Interviewer: The target is a 2Fe-2S ferredoxin-type domain-containing protein from Burkholderiales: MPSCQAQLQPSGLSFTVQPGQSLLEAALASGIFMARSCRNGTCRACMCRLASGQVRYRVEWPGLSPDEKDEGWTLPCVALPQGDVVLVAPSARRLGDDGGT

The starting antibody Fv, numbered sequentially along each chain, is: VH: QVQLQESGPGLVKPSETLSLTCTVSGGSISSDDYYWGWIRQPPGKGLEWIGSIHYNGFTYYNPSLKSRVTISVDTSKNQFSLKMNSMTAADTAVYYCARLDITPLPSDPRSLVASFAYWGQGTLVTVSS VL: QSALTQPPSVSGAPGQRVAISCTGSSALIGPDTYVHWYQQLPRTAPKLLIYGNSDRASGVPDRFSGSQSGTSASLVITGLQPEDEADYFCQSTDSRLYAAVFGTGTKVTVL

Structure prediction before any mutation:
């Protein structure tokens, strides 16, 4: 399985996703904050919009309705990209910078 | 040890609303590791999933029942509930509550599966005039 | 509606092997889904037996095993015992609807 690229809007931050990583795991490994809580997809705290690309989920019951999934919502904490993706994640920032309010 | 107990009326008239409550003891309903489900079984027949709820209120419903089913949770009482409108004779069944456990697979710990690991005893609901 | 199909009944003598099939569409059984199995003894609630295709729930004897291939799953009971006489249901999640679907059920009879 090849690695892929994730880009975050509107920040413009990007990071590489290694095979088997969730989007959240890869963001954290690259020093990027994304909203999170439960990490198993049930609390919906990481929910954001998938602007382009495709994902699959490592959990059977992601905390998304079928309508939300069809409208482009995703859960980066349990989402595994199937190629390059673009996410709308306005709260995303590089950890340690603190200047990107 | 977690225990689940269904309560509510055993007899419902046609066109009326069924209300059932599941009381959870020996564990907290307020956990991100679980959904809380309702499943029914008509006498002598198979199992039909009705819906499952997370303690934050997010709910999945069986699409064939969704128009007349509401599942809710009361974390202060450690309970979750089923309301089913417009009952008919076809809705006569044993109704079970169950805990849906979100569990890493031992064989692949990065995969999380969800299975109904604990069930209540079930309560028979008969729809009759 | 999506369905998981099981044979209505299977039987075996004590000590024998029985197998129960569970088949469905690729949305019910495939790479993005898992099959779970439940045992229902007469007049009791179902009990989780196998989860994630092949992992046994706590306390389940190793004579119960599960597998999945293609759009089919199987529960195998070896060394059949009189107490194994029960109904057995497979269950998966429809990957498009996020809906739990139970199989049609199989009655196992111990001769």
């Amino acid at each position: 399985m090849p690695s892929c690229q994730a880009q975050l809007q509107p920040s413009g931050l990007s990071f590489t996703v290694q095979p088997g990583q969730s989007l959240l795991e890869a963001a954290l490994a690259s020093g990027i904050f994304m909203a999170r809580s439960c990490r198993n997809g049930t609390c919906r705290a990481c929910m954001c919009r998938l602007a382009s690309g495709q994902v699959r989920y490592r959990v059977e019951w992601p905390g998304l309705s079928p309508d939300e999934k069809d409208e482009g919502w995703t859960l980066p904490c349990v989402a595994l990209p199937q190629g390059d993706v673009v996410l709308v994640a306005p709260s995303a920032r590089r950890l340690g910078d603190d200047g990107g309010t | 040890q977690v225990q689940l107990q269904e309560s509510g009326p055993g007899l419902v008239k046609p066109s009326e609303t069924l209300s059932l409550t599941c009381t959870v003891s020996g564990g907290s309903i307020s956990s991100d590791d679980y959904y809380w489900g309702w499943i029914r079984q008509p006498p002598g027949k198979g199992l039909e999933w009705i819906g499952s709820i997370h303690y934050n209120g997010f709910t999945y419903y069986n699409p064939s029942l969704k128009s007349r089913v509401t599942i809710s949770v009361d974390t202060s009482k450690n309970q979750f509930s089923l309301k089913m409108n417009s009952m008919t004779a076809a809705d006569t069944a044993v109704y079970y509550c169950a805990r849906l456990d979100i569990t890493p697979l031992p064989s692949d710990p990065r995969s999380l599966v969800a299975s109904f690991a604990y069930w209540g005893q079930g309560t028979l609901v008969t729809v009759s005039s | 509606q999506s369905a998981l199909t099981q044979p209505p009944s299977v039987s075996g003598a004590p000590g024998q092997r029985v197998a129960i099939s569970c088949t469905g569409s690729s949305a019910l059984i495939g790479p993005d889904t898992y099959v779970h199995w439940y045992q229902q003894l007469p007049r009791t609630a179902p009990k989780l037996l196998i989860y994630g295709n092949s992992d046994r729930a706590s306390g389940v004897p190793d004579r119960f095993s599960g597998s999945q291939s293609g759009t089919s799953a199987s529960l195998v009971i070896t060394g059949l015992q009189p107490e194994d006489e029960a109904d057995y249901f497979c269950q998966s999640t429809d990957s498009r609807l996020y809906a739990a679907v139970f199989g049609t059920g199989t009655k196992v009879t111990v001769l």

Designer: All structures and binding changes here are predicted, not measured.

Interviewer: Does binding get better or worse with heavy-chain Leu100Val + Leu112Tyr + light-chain Thr93Trp?

Designer: Worse, by prediction, so the start remains the incumbent. Heavy-chain position 112 loses its backbone hydrogen bonds with target Arg58 and Glu60. Target Trp61 gains some contacts but loses packing from heavy-chain Leu100 and Trp49 and a hydrogen bond from light-chain Thr93. Any of the swaps could be responsible.

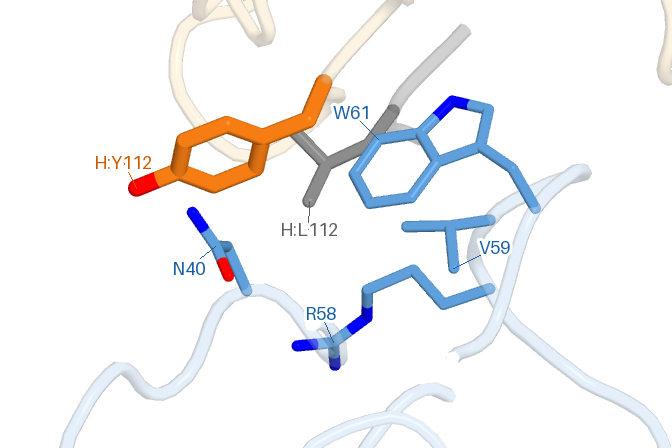
Heavy-chain Leu112Tyr, with the old side chain gray, the new orange, and target Asn40, Arg58, Val59 and Trp61 blue. These views use one predicted model apiece and draw its polar contacts as dashes; the discussion ignores those that don't recur across predictions.

Interviewer: What happens with light-chain Thr93Ile + Tyr98Glu?

Designer: Predicted binding improves, making this the incumbent. Isoleucine gives up threonine's hydrogen bond to target Trp61 but rests against both it and Glu60. Glutamate hydrogen-bonds to Trp61 and replaces tyrosine's hydrogen bond to target Lys69 with a salt bridge. The swaps may complement each other, one supplying nonpolar surface and the other polar bonds.

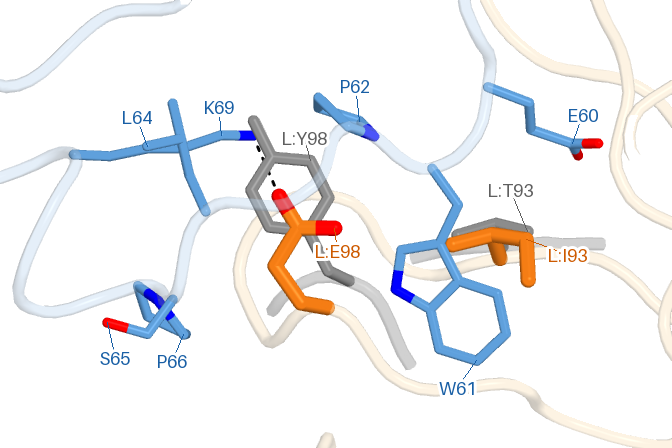
Light-chain Thr93Ile + Tyr98Glu with target Glu60, Trp61, Pro66 and Lys69.

Interviewer: What is predicted for heavy-chain Asp33Lys + Asn56Arg?

Designer: Decline, and a large one. Position 33 only grazes target Asn40 either way. Asn56 hydrogen-bonds to the backbone of target Cys43, whereas arginine merely leans on that residue. Losing the bond may matter, though the added positive charge could too.

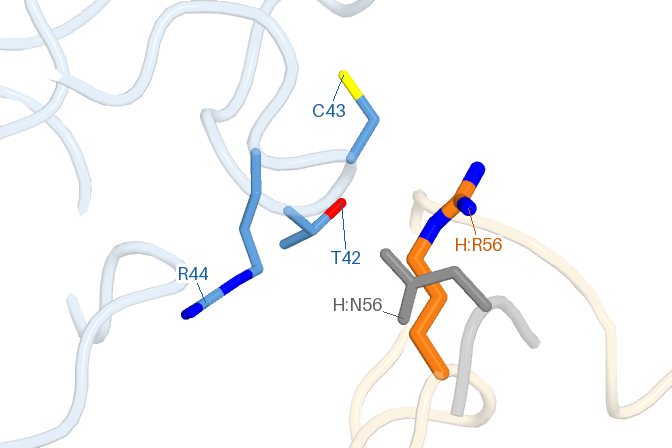
Heavy-chain Asn56Arg with target Thr42, Cys43 and Arg44.

Interviewer: Does heavy-chain Asn56Val + Ala114Lys + light-chain Glu98Ile beat the incumbent?

Designer: No, it's predicted to be far poorer. The complex is too uncertain to read new contacts from. Chemically, valine's side chain cannot hydrogen-bond to target Cys43, and isoleucine cannot form a salt bridge with target Lys69.

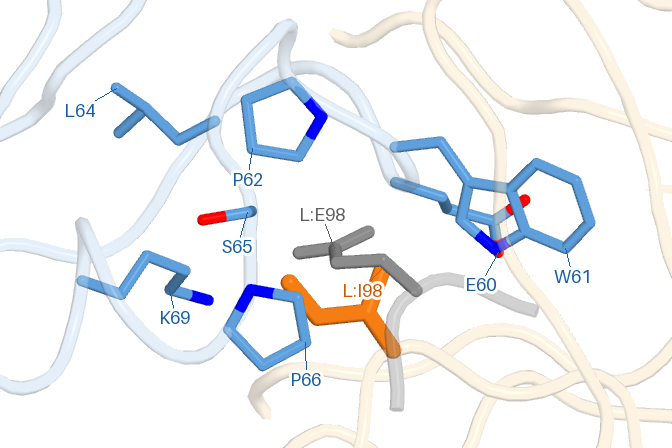
Light-chain Glu98Ile with target Trp61, Pro66 and Lys69.

Interviewer: Is binding better or worse with heavy-chain Asn56Ser + light-chain Ala100Thr?

Designer: Much worse, the prediction says, again without a reliable structure. Serine may be too short to reach target Cys43 as asparagine does, and threonine may crowd target Trp61 where alanine fits. Three large setbacks now involve heavy-chain Asn56, though none isolates it.

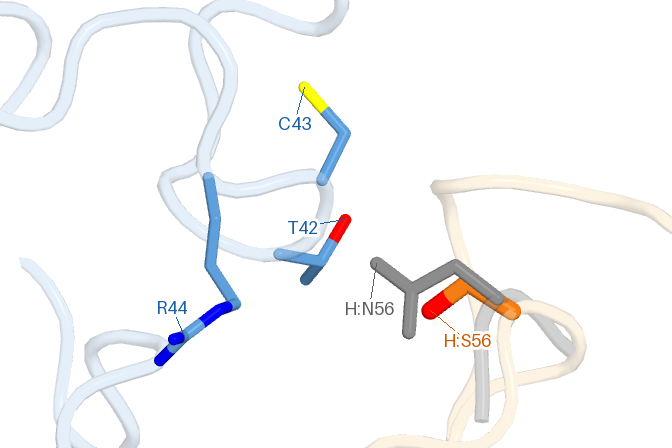
Heavy-chain Asn56Ser with target Thr42, Cys43 and Arg44.

Interviewer: What if we go with heavy-chain Phe58Asn + Arg110Asp?

Designer: Modelled binding is roughly unchanged, so the incumbent stays. Phenylalanine covers target Arg44, Gly63, Leu64 and Ser65, while asparagine keeps only Arg44. Replacing Arg110 sacrifices a hydrogen bond to target Gly20 and a salt bridge to Glu25, but removes a like charge near target Arg58. Those effects may cancel.

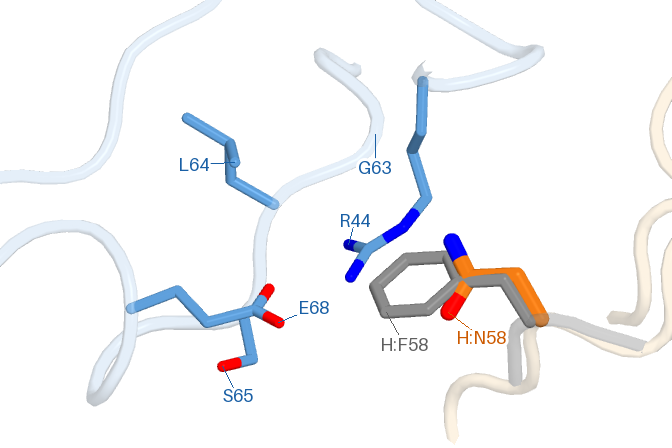
Heavy-chain Phe58Asn with target Arg44, Gly63, Leu64 and Ser65.

Interviewer: What change is expected from heavy-chain Asp32Asn + Arg110Asp?

Designer: None. Asparagine retains the packing against target Cys38 and the hydrogen bonds to Asn40 and Thr42, which use the binder's backbone and so presumably need no charge. Position 110 makes the same trade as before.

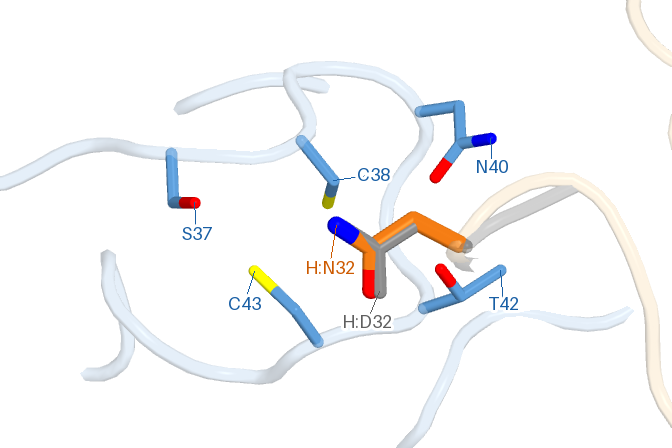
Heavy-chain Asp32Asn with target Cys38, Asn40 and Thr42.

Interviewer: Does heavy-chain Ala114Lys alone make a better binder?

Designer: No, a poorer one by prediction. Lysine keeps alanine's contacts with target Glu60 and Trp61 and adds a hydrogen bond to Trp61's backbone. However, heavy-chain Tyr35 and light-chain Glu98 each lose a bond to that tryptophan, suggesting that the long side chain disturbs its neighbours.

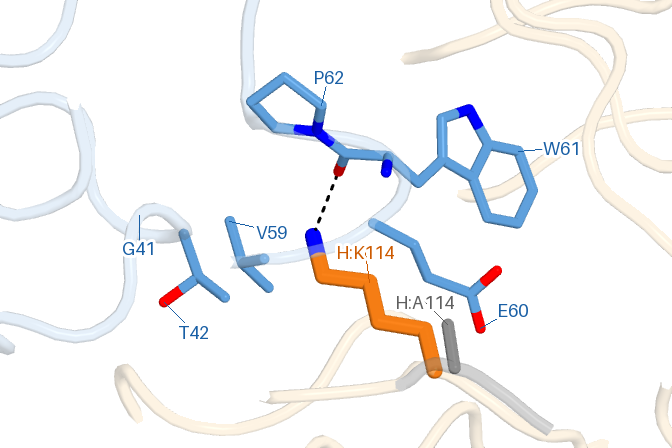
Heavy-chain Ala114Lys with target Glu60 and Trp61.

Interviewer: Better or worse with heavy-chain Arg110Phe + Ser111Leu?

Designer: Neither, going by the prediction. Leucine lies against target Arg58, which serine only brushes. Phenylalanine sheds both arginine's bonds to target Gly20 and Glu25 and its likely repulsion from Arg58, apparently an even exchange overall.

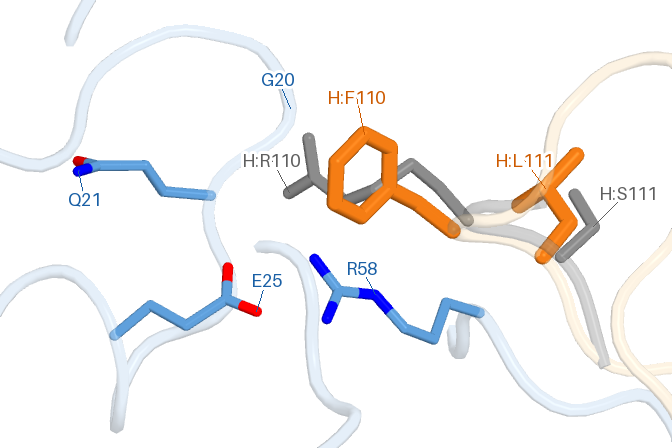
Heavy-chain Arg110Phe + Ser111Leu with target Gly20, Glu25 and Arg58.

Interviewer: What happens with heavy-chain Tyr60His + Ser111Arg + light-chain Ala100Ser?

Designer: Computed binding improves greatly, and all three carry forward. Histidine preserves tyrosine's packing against target Trp61 and its bonds to the Pro62 and Leu64 backbones. Arginine settles against target Arg58, and serine touches Trp61 as alanine does.

Elsewhere, heavy-chain Tyr35 gains a hydrogen bond to target Gly63's backbone and light-chain Asp32 a salt bridge with target Arg56, though light-chain Glu98 loses one bond to Trp61. The smaller ring may allow a closer fit, but no swap earns sole credit.

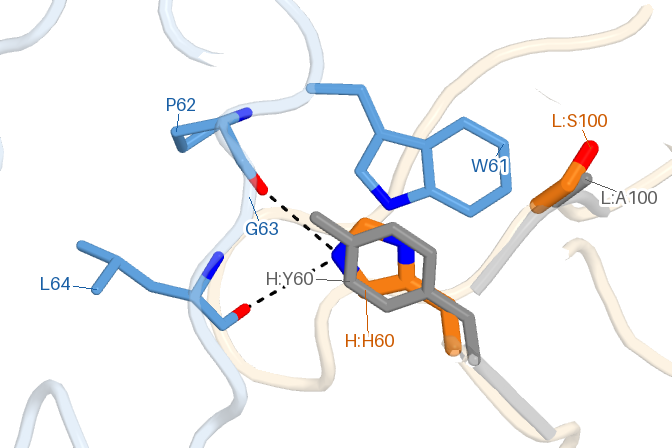
Heavy-chain Tyr60His + light-chain Ala100Ser with target Trp61, Pro62, Gly63 and Leu64.

Interviewer: A verdict on the predicted effect of heavy-chain Thr103Lys?

Designer: None. Neither side chain makes lasting contact with the target, which probably explains it.

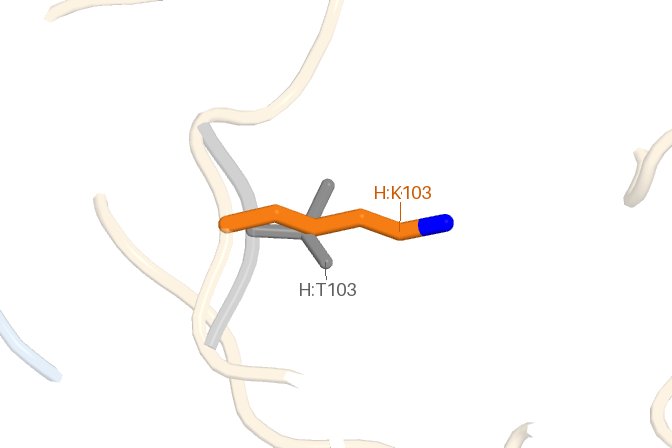
Heavy-chain Thr103Lys, with no target residue near enough to draw.

Interviewer: Is heavy-chain Tyr35Asn + Ala114Tyr better than the incumbent?

Designer: No, it's expected to bind less well. The new tyrosine spreads over target Val59, Glu60 and Trp61 but lacks alanine's backbone bond to Glu60. Asparagine bonds to target Thr42, giving up the old ring's packing and its bonds to the Trp61 and Gly63 backbones. The added bulk apparently doesn't compensate.

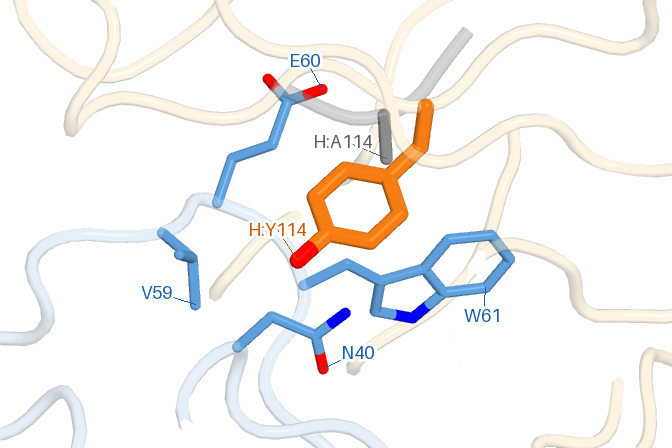
Heavy-chain Ala114Tyr with target Val59, Glu60 and Trp61.

Interviewer: Which way does binding go with heavy-chain Asp32Asn + His60Tyr + light-chain Glu98Asp?

Designer: Far worse, by prediction. Position 32 keeps its contacts, and tyrosine even adds a hydrogen bond to target Trp61, although heavy-chain Tyr35 loses its bond to target Gly63. Aspartate holds the salt bridge to target Lys69 but loses Trp61 and Pro62. Glutamate's extra length may matter, as may undoing the histidine swap.

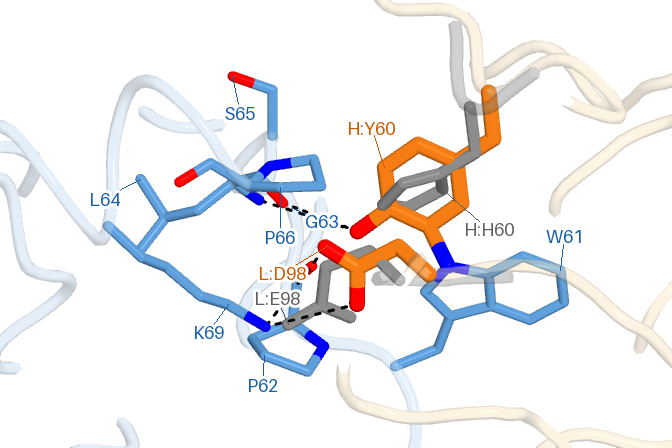
Light-chain Glu98Asp + heavy-chain His60Tyr with target Trp61, Pro62 and Lys69.

Interviewer: What happens with heavy-chain Leu100Val by itself?

Designer: Predicted binding improves, giving a new incumbent. Valine still touches target Trp61, and heavy-chain Phe116 now joins it, perhaps because the shorter side chain leaves room. That seems to outweigh a lost bond between heavy-chain His60 and target Leu64. The first round's decline may therefore reflect the accompanying swaps or the different background.

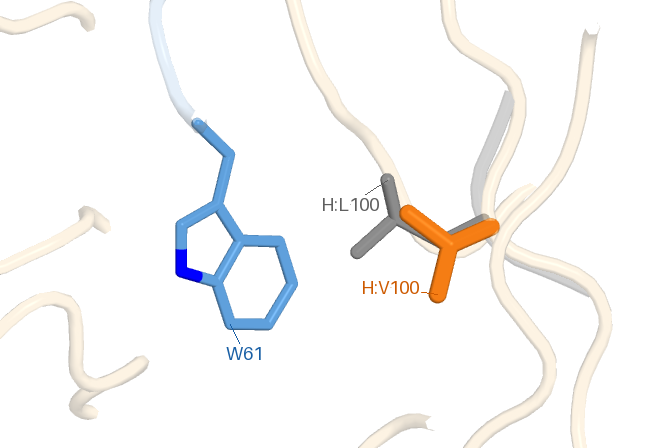
Heavy-chain Leu100Val with target Trp61.

Interviewer: Sum up the prediction for heavy-chain Asp32Asn + Arg110Gly + Ala114Met.

Designer: Decline, a steep one, which the contacts don't fully explain. Positions 32 and 114 keep their partners, glycine bonds to target Arg58 instead of Gly20, and heavy-chain Tyr35 loses its bond to target Gly63. Methionine may crowd the site, or glycine may loosen the loop.

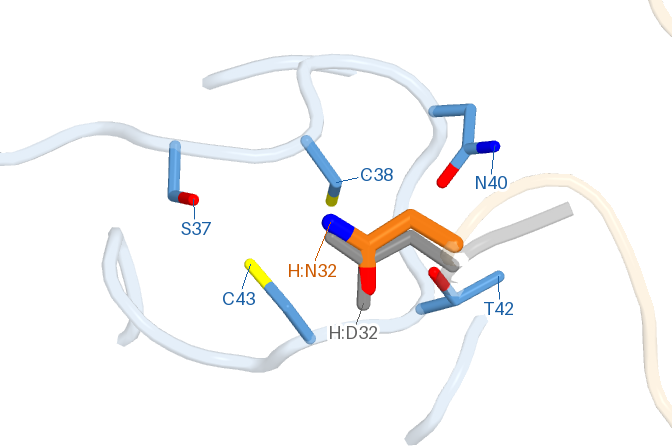
Heavy-chain Asp32Asn with target Cys38, Asn40 and Thr42.

Interviewer: Does heavy-chain Val113Ile + light-chain Asp32Glu outdo the incumbent?

Designer: No, they're predicted to be on par. Isoleucine, like valine, only skims target Glu60, and either acidic side chain forms the salt bridge with target Arg56.

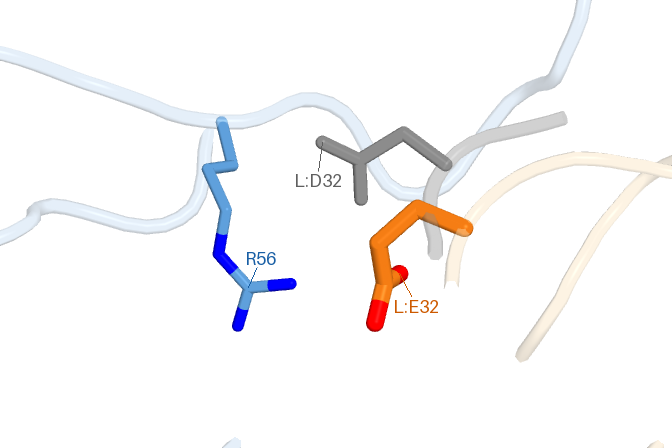
Light-chain Asp32Glu with target Arg56.

Interviewer: Better or worse with heavy-chain Asn56Tyr + light-chain Ile93Leu + Leu97Ile?

Designer: Much worse, as modelled. The light-chain swaps preserve their own contacts, though neighbouring Glu98 loses packing against target Lys69. Tyrosine touches target Cys43 without asparagine's hydrogen bond, again pointing to that bond as a likely cause.

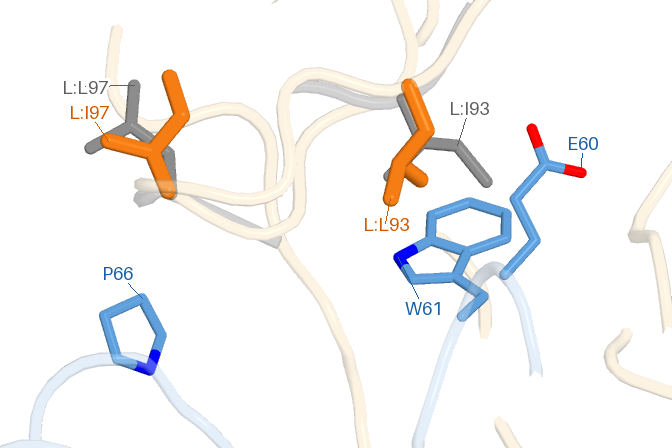
Light-chain Ile93Leu + Leu97Ile with target Glu60, Trp61 and Pro66.

Interviewer: Which design is best overall?

Designer: The one carrying heavy-chain Tyr60His + Leu100Val + Ser111Arg and light-chain Thr93Ile + Tyr98Glu + Ala100Ser. Its interface is confidently modelled, and it is predicted to bind far better than the start: VH: QVQLQESGPGLVKPSETLSLTCTVSGGSISSDDYYWGWIRQPPGKGLEWIGSIHYNGFTHYNPSLKSRVTISVDTSKNQFSLKMNSMTAADTAVYYCARVDITPLPSDPRRLVASFAYWGQGTLVTVSS VL: QSALTQPPSVSGAPGQRVAISCTGSSALIGPDTYVHWYQQLPRTAPKLLIYGNSDRASGVPDRFSGSQSGTSASLVITGLQPEDEADYFCQSIDSRLEASVFGTGTKVTVL

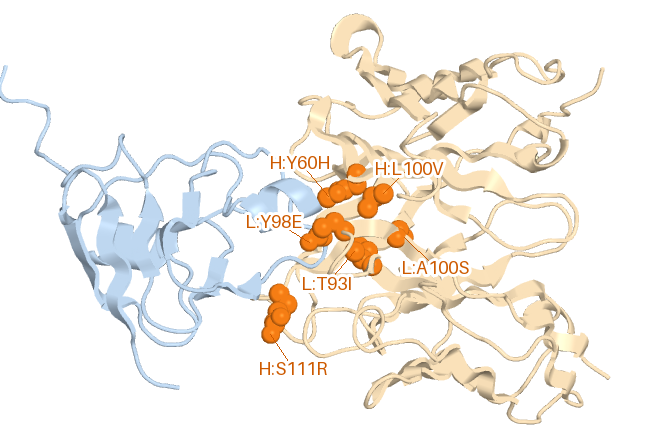
The final complex, with the target pale blue, the binder pale orange and the changed side chains as orange spheres.

Interviewer: What does this target want from a binder?

Designer: The predictions favor a snug pocket around target Trp61. Its lining combines rings at heavy-chain Tyr35, Trp49, His60 and Phe116, nonpolar heavy-chain Val100 and light-chain Ile93, and small heavy-chain Ala114 and light-chain Ser100.

Around it, they favor glutamate at light-chain 98, long enough to span target Trp61 and Lys69, and either acid at light-chain 32 for target Arg56. They also favor keeping heavy-chain Asn56's bond to target Cys43 and heavy-chain Leu112's backbone pairing with target Arg58 and Glu60.

Heavy-chain 103 and 113 look tolerant, and 110 accepts aspartate or phenylalanine. The predictions discourage enlarging heavy-chain Ala114, replacing heavy-chain Asn56, and shortening or neutralizing light-chain Glu98, though only the first warning has support from a swap made alone.